# Editing a helical minibinder against a bacterial CIA30 domain protein

The starting design is a 64-residue minibinder with two helices. It sits against a bacterial protein containing a NADH:ubiquinone oxidoreductase intermediate-associated protein 30 (CIA30) domain, with helix 1 making most of the contacts and helix 2 adding others along the target's loops.

Target sequence: MTVRISIFSAIVCFSMFGSDLRADEPIRYLYKFDQADVGNDWKTVNDGVMGGISDGRFKITQEGALDFFGSLSLENNGGFASVRTRKAKLDFQPRDILVARVRGDGRQYAWNLYVPSWRIAFAWRAFFNTKKDEWVEIRTPLAAFRATSFGREMKNRRLDPAKVNGLGIILADKQAGPFQLEVDWIGIERTE

Starting binder: SEKEEAKQYAFMMMRFDMAQMQEDFEDLLKTVSGENKEKLEKEYQKNKRKQMQEFRRLLEEIEQ

Here is the predicted structure of the unmutated complex.
């Protein structure tokens, strides 16, 4: 099987703009940032693990958001910053939609879903776009996630939602400089 | 160039993914006691070598 090289650019990005009457849809909240101690469930992972110097940080704001911010550096073959949950029971199902209310800076971020693996280095990834200084709801079906290793999609892999034990947000859009993404809440929309 | 950008992206994502695999291995080690740790560490080093071989193959494919 020939492995094709593709810069992973998720074609499917669900962004809702304008008037939206979906306020009545049931959402199971995974993370609401309305108490400061919720930050203990999160950590950063930046490119310093291999010598990069990107400075990604987060805080829980008094307004009840996770504020993911810092500066991306492409020096030393770096260029990523990320924030992710510690191990958690997320109880995903195949037809779930990952939903989050975010306010970004116009840069493209990605979700990672973590399935523990010490044999193969990969993550389940799906990209989303942000609008500068605008709160938007991002909807990402679990089916849109792709198994990705070294930035390349791994074909013929199927996500087992029950094995997901963490989620995260990564910035790796190849643009140096300051960044900021605020997350009001993260949840699941489950259709029957 | 497009090839150099693709290699830089692949290298960066390799760093990210390998760090995650290391963390998962360290978590696994916390559940293993005594004599079995050495066997597991040897297997993990073999897995890392396999992953680095896959990464080198990716770089060769990008160069084509």
């Amino acid at each position: 099987m020939t492995v094709r090289i593709s810069i992973f650019s998720a074609i499917v990005c669900f962004s809702m703009f304008g008037s939206d009457l979906r306020a009545d849809e049931p959402i199971r909240y995974l993370y609401k940032f309305d108490q400061a101690d919720v930050g203990n469930d999160w950590k950063t992972v930046n490119d310093g693990v291999m010598g990069g110097i990107s400075d990604g940080r987060f805080k829980i704001t008094q307004e009840g958001a996770l504020d993911f911010f810092g500066s991306l550096s492409l020096e030393n073959n770096g260029g990523f910053a990320s924030v992710r949950t510690r191990k958690a029971k997320l109880d995903f199902q195949p037809r779930d939609i990952l939903v989050a209310r975010v306010r970004g800076d116009g840069r493209q971020y990605a979700w990672n879903l973590y399935v523990p693996s010490w044999r193969i280095a990969f993550a389940w990834r799906a990209f989303f776009n942000t609008k500068k200084d605008e709160w938007v709801e991002i909807r990402t079906p679990l089916a849109a996630f792709r198994a990705t290793s070294f930035g390349r999609e791994m074909k013929n892999r199927r996500l087992d939602p029950a094995k997901v034990n963490g989620l995260g947000i990564i910035l790796a859009d190849k643009q140096a400089g300051p960044f900021q993404l605020e997350v009001d809440w993260i949840g699941i929309e489950r259709t029957e | 160039s497009e090839k150099e950008e693709a290699k830089q992206y692949a290298f960066m994502m390799m760093r990210f993914d390998m760090a995650q695999m290391q963390e998962d291995f360290e978590d696994l080690l916390k559940t293993v006691s005594g004599e079995n740790k050495e066997k597991l560490e040897k297997e993990y080093q073999k897995n890392k070598r396999k992953q680095m071989q896959e990464f080198r193959r990716l770089l060769e494919e990008i160069e084509q």

Helix 1 runs from the target's loop at N76 to F80, across strands carrying R84, Y114 and R125, and on to the loop around W118. Both helices touch that loop and the one holding the target's F150 and R152.

Every structure here, and every gain, loss or tie, is a computational estimate rather than a measurement. In each round a script edits the best design so far, called the incumbent. Edited positions always belong to the binder.

Round 1. N47L replaces a helix 2 asparagine that rests against the target's R119. The modelled interface deteriorates, and the starting design remains the incumbent. The leucine still touches R119 and also reaches the target's W118, so extra contact alone is not enough. A polar amide may be a better neighbour for the charged arginine than a hydrocarbon is.

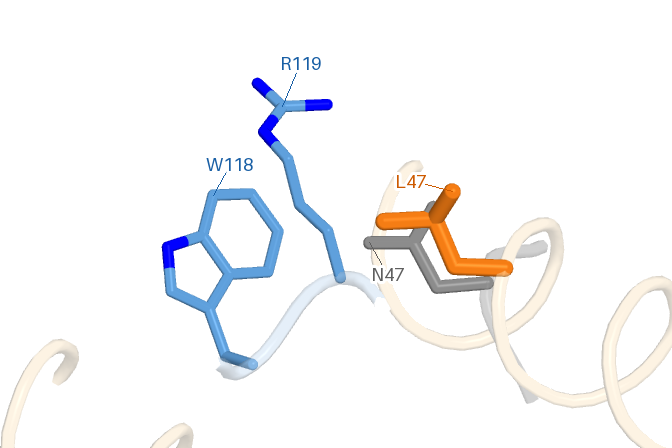
N47L beside the target's W118 and R119, with the old side chain in gray, the new one in orange and target residues in blue. Here and below, any dashes link polar atoms that lie close in one sampled model; the text goes by what most predictions agree on, which may be fewer bonds.

Round 2. D17E lengthens an acidic side chain in the middle of helix 1. The aspartate lies against the target's A121 and F150, forms a salt bridge with R125 and hydrogen bonds to the F150 backbone. This edit is predicted to diminish binding sharply and is dropped. Glutamate keeps the salt bridge and hydrogen bond, but now presses on the target's F122 and S149 as well as A121, while the binder's M18 loses touch with F150. The charge is unchanged, so the likely trouble is an extra methylene in a snug site.

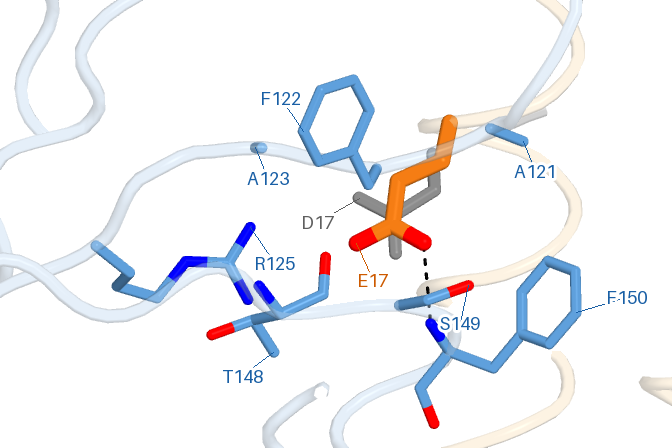
D17E among the target's A121, F122, R125, S149 and F150.

Round 3. F11H and L40K arrive together. F11, on helix 1, touches the target's N77, and L40, on helix 2, touches its W118. The pair ranks better and becomes the incumbent. The contacts do not explain why: H11 has no steady partner, and K40 leaves W118 and sits near the like charge of the target's R119. Polar side chains may suit these peripheral spots, but neither edit can be credited separately.

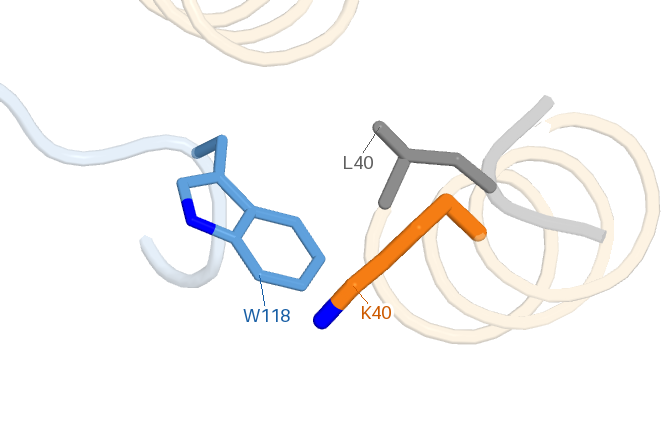
L40K near the target's W118.

Round 4. L28H swaps a helix 1 leucine lying against the target's W118 for histidine. The edit is predicted to be harmless, but a tie leaves the incumbent in place. Histidine keeps the W118 contact, and the binder's N47 gains a hydrogen bond to that residue's backbone. A small ring apparently covers the tryptophan about as well as leucine does.

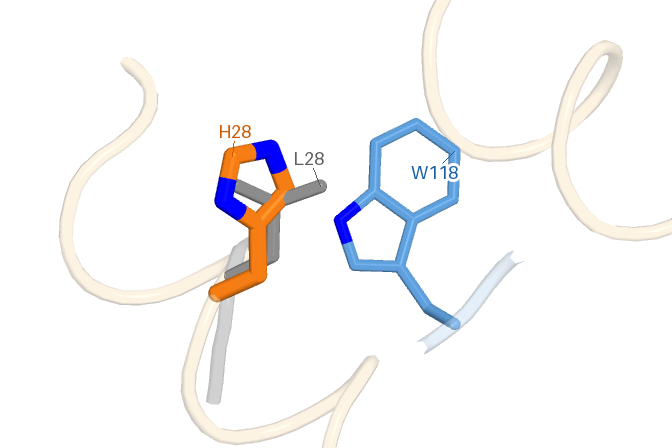
L28H next to the target's W118.

Round 5. F16H alters the helix 1 phenylalanine that nestles against the target's F80 and I170. The ranking hardly moves, so F16 stays. Histidine touches the same partners, which suggests that a flat ring can do this job without being strongly hydrophobic.

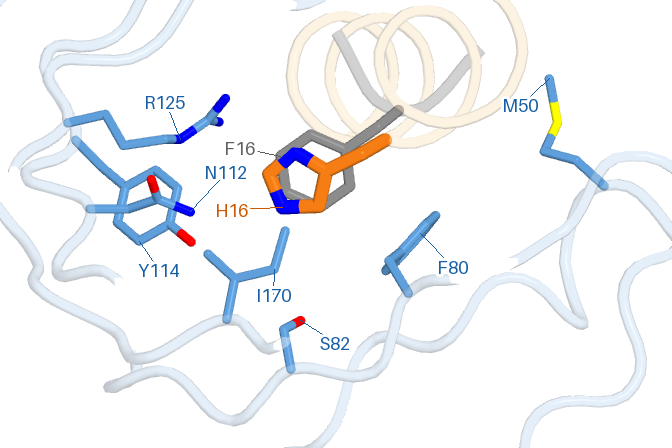
F16H with the target's F80, N112, Y114, I170 and nearby residues.

Round 6. F16Y and D17Q change adjacent positions. In the incumbent, F16 touches the target's F80 and I170, while D17 contacts A121 and F150 and hydrogen bonds to the F150 backbone. Together the edits are expected to hurt badly, and both are discarded. Tyrosine trades I170 for the target's V45 and hydrogen bonds to Y114. Glutamine keeps the F150 bond and adds one to the T148 backbone, but spreads toward F122 and S149 as glutamate did. That resemblance makes length at position 17 a suspect, although the tyrosine may share the blame.

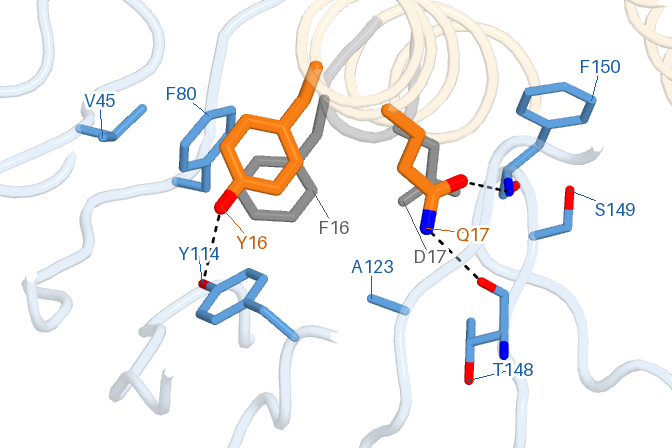
D17Q and F16Y with the target's V45, F80, Y114, T148, S149 and F150.

Round 7. D24P and E61N edit one acid on each helix. D24 sits against the target's P116 and S117 and hydrogen bonds to the S117 backbone, and E61 forms a salt bridge with the target's R152. The modelled interface deteriorates severely, and the incumbent stands. Proline touches P116, S117 and W118 but loses the hydrogen bond, while N61 has no lasting contact. Proline also tends to distort a helix, so strain and the lost polar interactions are all plausible causes that this round cannot separate.

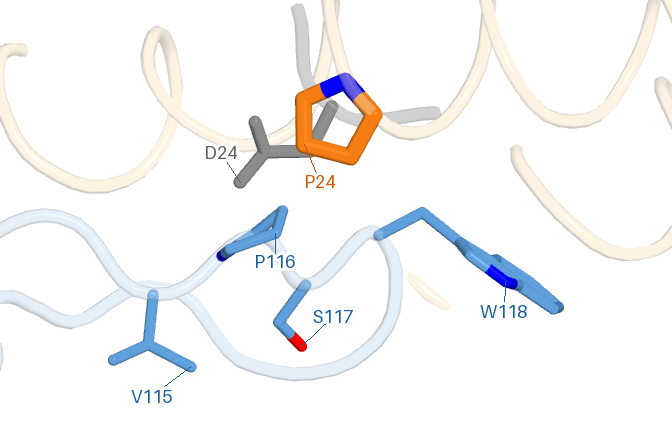
D24P along the target's V115, P116, S117 and W118.

Round 8. D17N removes the charge from the aspartate that contacts the target's A121 and F150. Alongside it, F55G removes a helix 2 ring that also leans on F150. This combination ranks far worse and is set aside. Asparagine preserves the hydrogen bond to the F150 backbone and picks up F122, but glycine scarcely reaches F150, and the binder's M18 loses it too. Uncovering that aromatic ring probably costs something, as might a flexible glycine within a helix or a neutral residue near the target's R125.

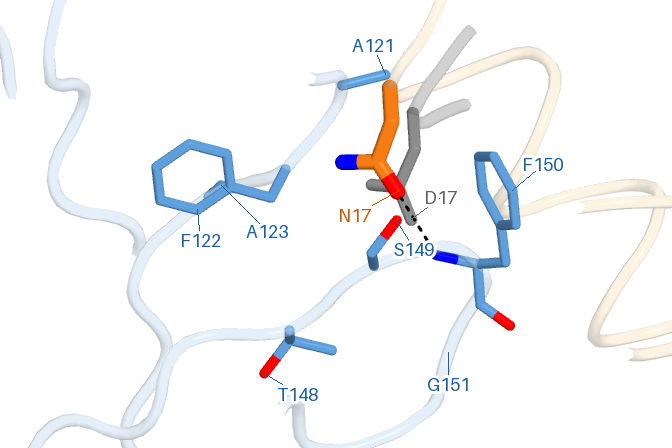
D17N with the target's A121, F122, S149, F150 and neighbouring residues.

Round 9. M12A shortens a helix 1 methionine that lies over the target's G78, G79 and F80. The edit is predicted to boost binding, and this design takes over as the incumbent. Alanine keeps contact with the glycines, while the binder's M13 now reaches F80, H11 touches N77, and Q8 hydrogen bonds to the backbone of the target's L74. A small side chain seems to let the helix settle against this glycine-rich loop, bringing its neighbours into play.

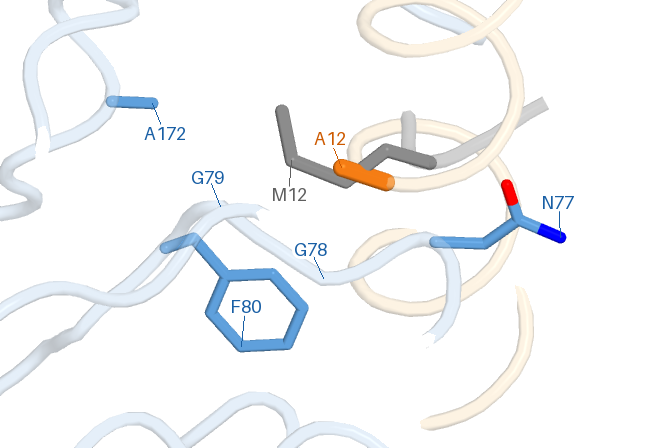
M12A facing the target's N77, G78, G79, F80 and A172.

Round 10. M14L and F55G change residues on opposite helices, both in contact with the target's F150. The pair is predicted to be very harmful and is not kept. Leucine still touches F150, glycine only grazes it, and a new contact from the binder's E54 does not make up the difference. F55G has now appeared in two steep declines, which points to the missing ring as a likely cause, though it is never tested alone.

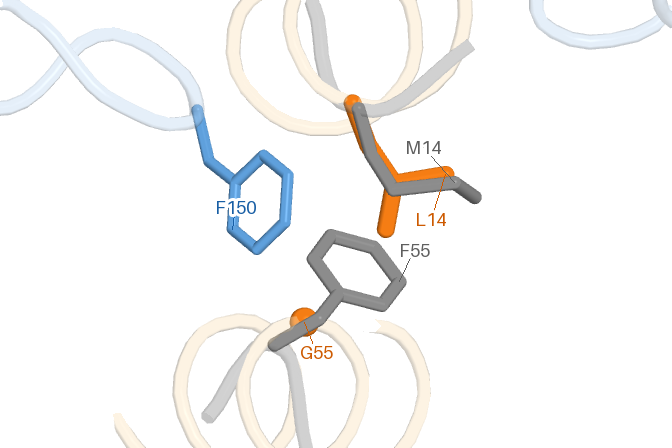
M14L and F55G around the target's F150.

Round 11. L28H is paired with K37R on the new incumbent. L28 touches the target's W118, whereas K37, on helix 2, has no regular partner on the target. The result ranks about level, and neither edit is adopted. Histidine again holds the W118 contact, and arginine stays out of the interface, as might be expected for a conservative swap away from the target.

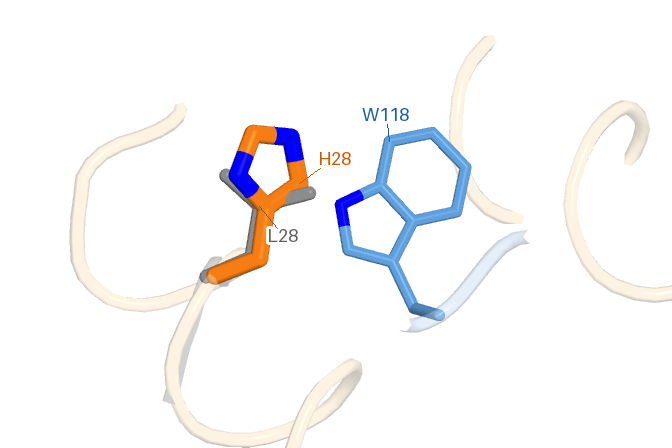
L28H against the target's W118.

Round 12. F16H and L28H put histidines at both positions at once. By now F16 touches the target's N112 and Y114 as well as F80 and I170, and L28 still meets W118. Predicted binding is essentially unchanged, so the incumbent carries on. H16 retains F80, Y114 and I170 and forms hydrogen bonds with N112, Y114 and R125, while H28 stays on W118. The new bonds may simply repay the cost of moving a polar ring out of water.

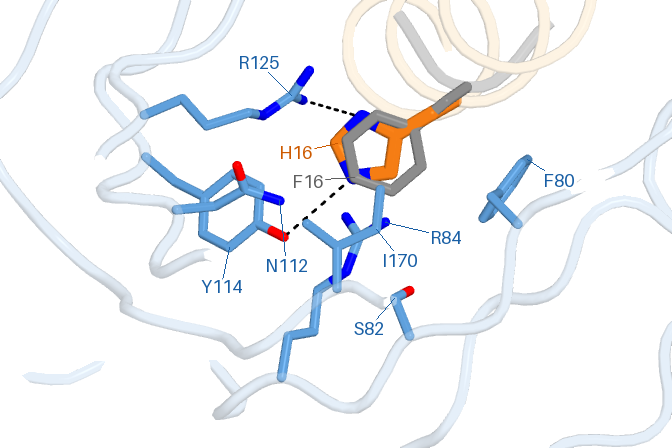
F16H among the target's F80, R84, N112, Y114, R125 and I170.

Round 13. F16H is applied by itself, now with A12 in place, to the ring contacting the target's F80, N112, Y114 and I170. It is expected neither to help nor to hurt, and phenylalanine is retained. This time histidine hydrogen bonds to the target's R84 and N112. Its polar partners vary between models while F80 and I170 stay constant, suggesting that the ring's fit matters more than any particular hydrogen bond.

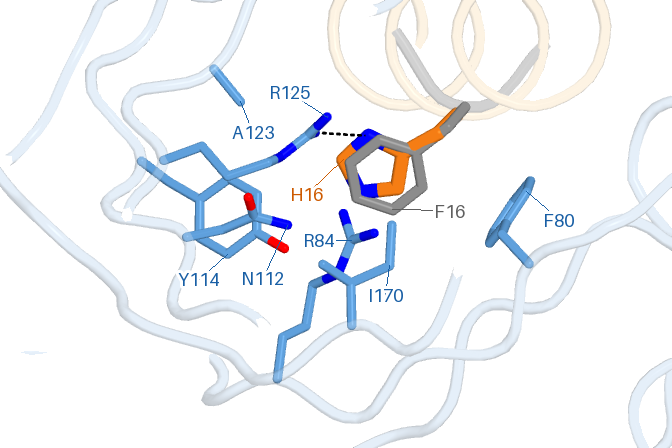
F16H beside the target's F80, R84, N112, Y114 and I170.

Round 14. L58E places an acid on helix 2 where leucine rests against the target's R152. The design ranks much worse, and L58 stays. Glutamate still touches the arginine but forms no salt bridge with it, and contacts shift elsewhere, with the binder's F16 losing Y114 and M21 losing R119. Leucine probably suits the nonpolar stem of R152, whose charge is already paired with the binder's E61. An opposite charge nearby does not guarantee a useful interaction.

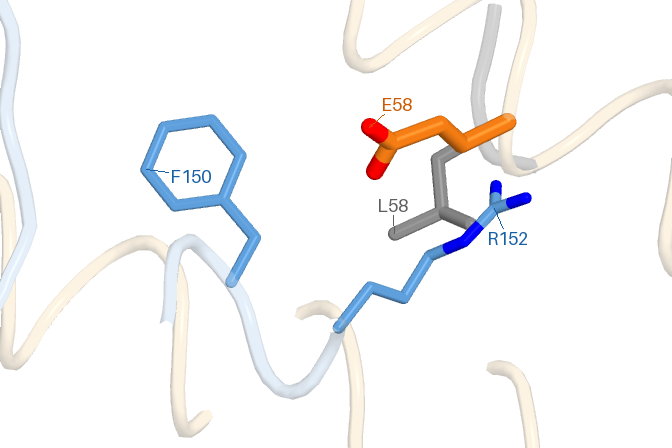
L58E near the target's F150 and R152.

Round 15. E43L replaces a helix 2 glutamate that touches the target's W118 and forms a salt bridge with its R119. The modelled interface is no better and no worse, and the incumbent holds. Leucine keeps the W118 contact and gives up the salt bridge. That ion pair may be worth little, or a greasier contact with the tryptophan may offset its loss.

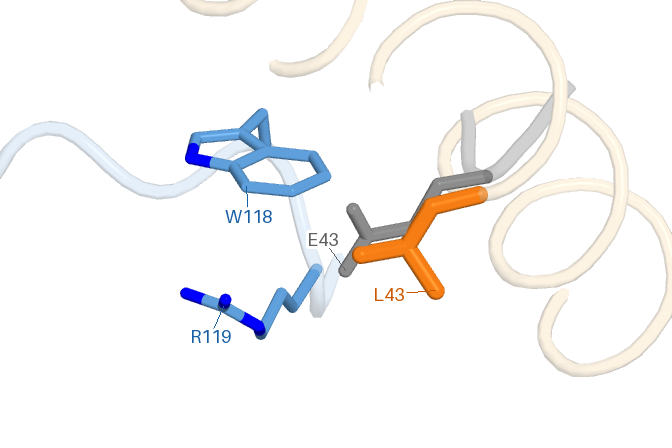
E43L next to the target's W118 and R119.

The best design overall is the one from round 9, carrying F11H, M12A and L40K. It ranks better than the start and its interface is predicted with confidence, although whether it really binds is unknown.

Final binder: SEKEEAKQYAHAMMRFDMAQMQEDFEDLLKTVSGENKEKKEKEYQKNKRKQMQEFRRLLEEIEQ

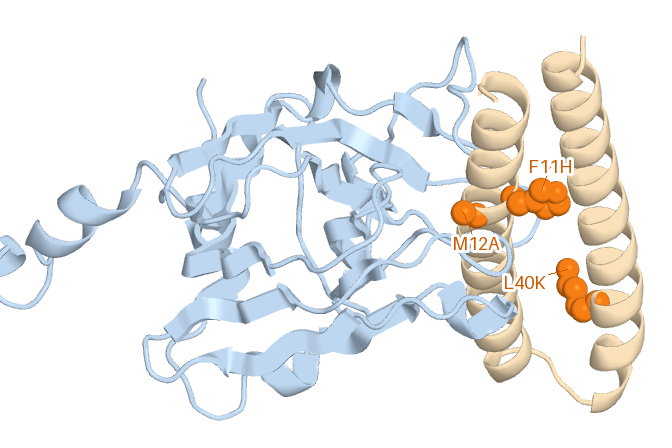
The final complex, with the target in pale blue, the binder in pale orange and the side chains that differ from the start as orange spheres.

So what does this target want? The predictions favor a helix with a small residue at position 12, facing the target's G78 and G79, and a ring at 16, either phenylalanine or histidine, against F80 and I170. At 17 they favor aspartate, short and charged, between the target's R125 and the F150 backbone. On helix 2, they favor leucine at 58 against R152 and, on less direct evidence, a bulky F55 over F150.

The binder's R15, Q20, M21, E23 and Q51 also carry much of the modelled interface, but they are never edited, so their importance is untested. The predictions are more permissive around the target's W118, accepting histidine at 28 and leucine at 43, and they prefer H11 and K40 as a pair over the original hydrophobic residues.

They argue against a longer side chain at 17, an acid at 58 and leucine at 47. Glycine at 55, proline at 24 and loss of the E61 salt bridge also look best avoided, with the caution that each appears only alongside another edit.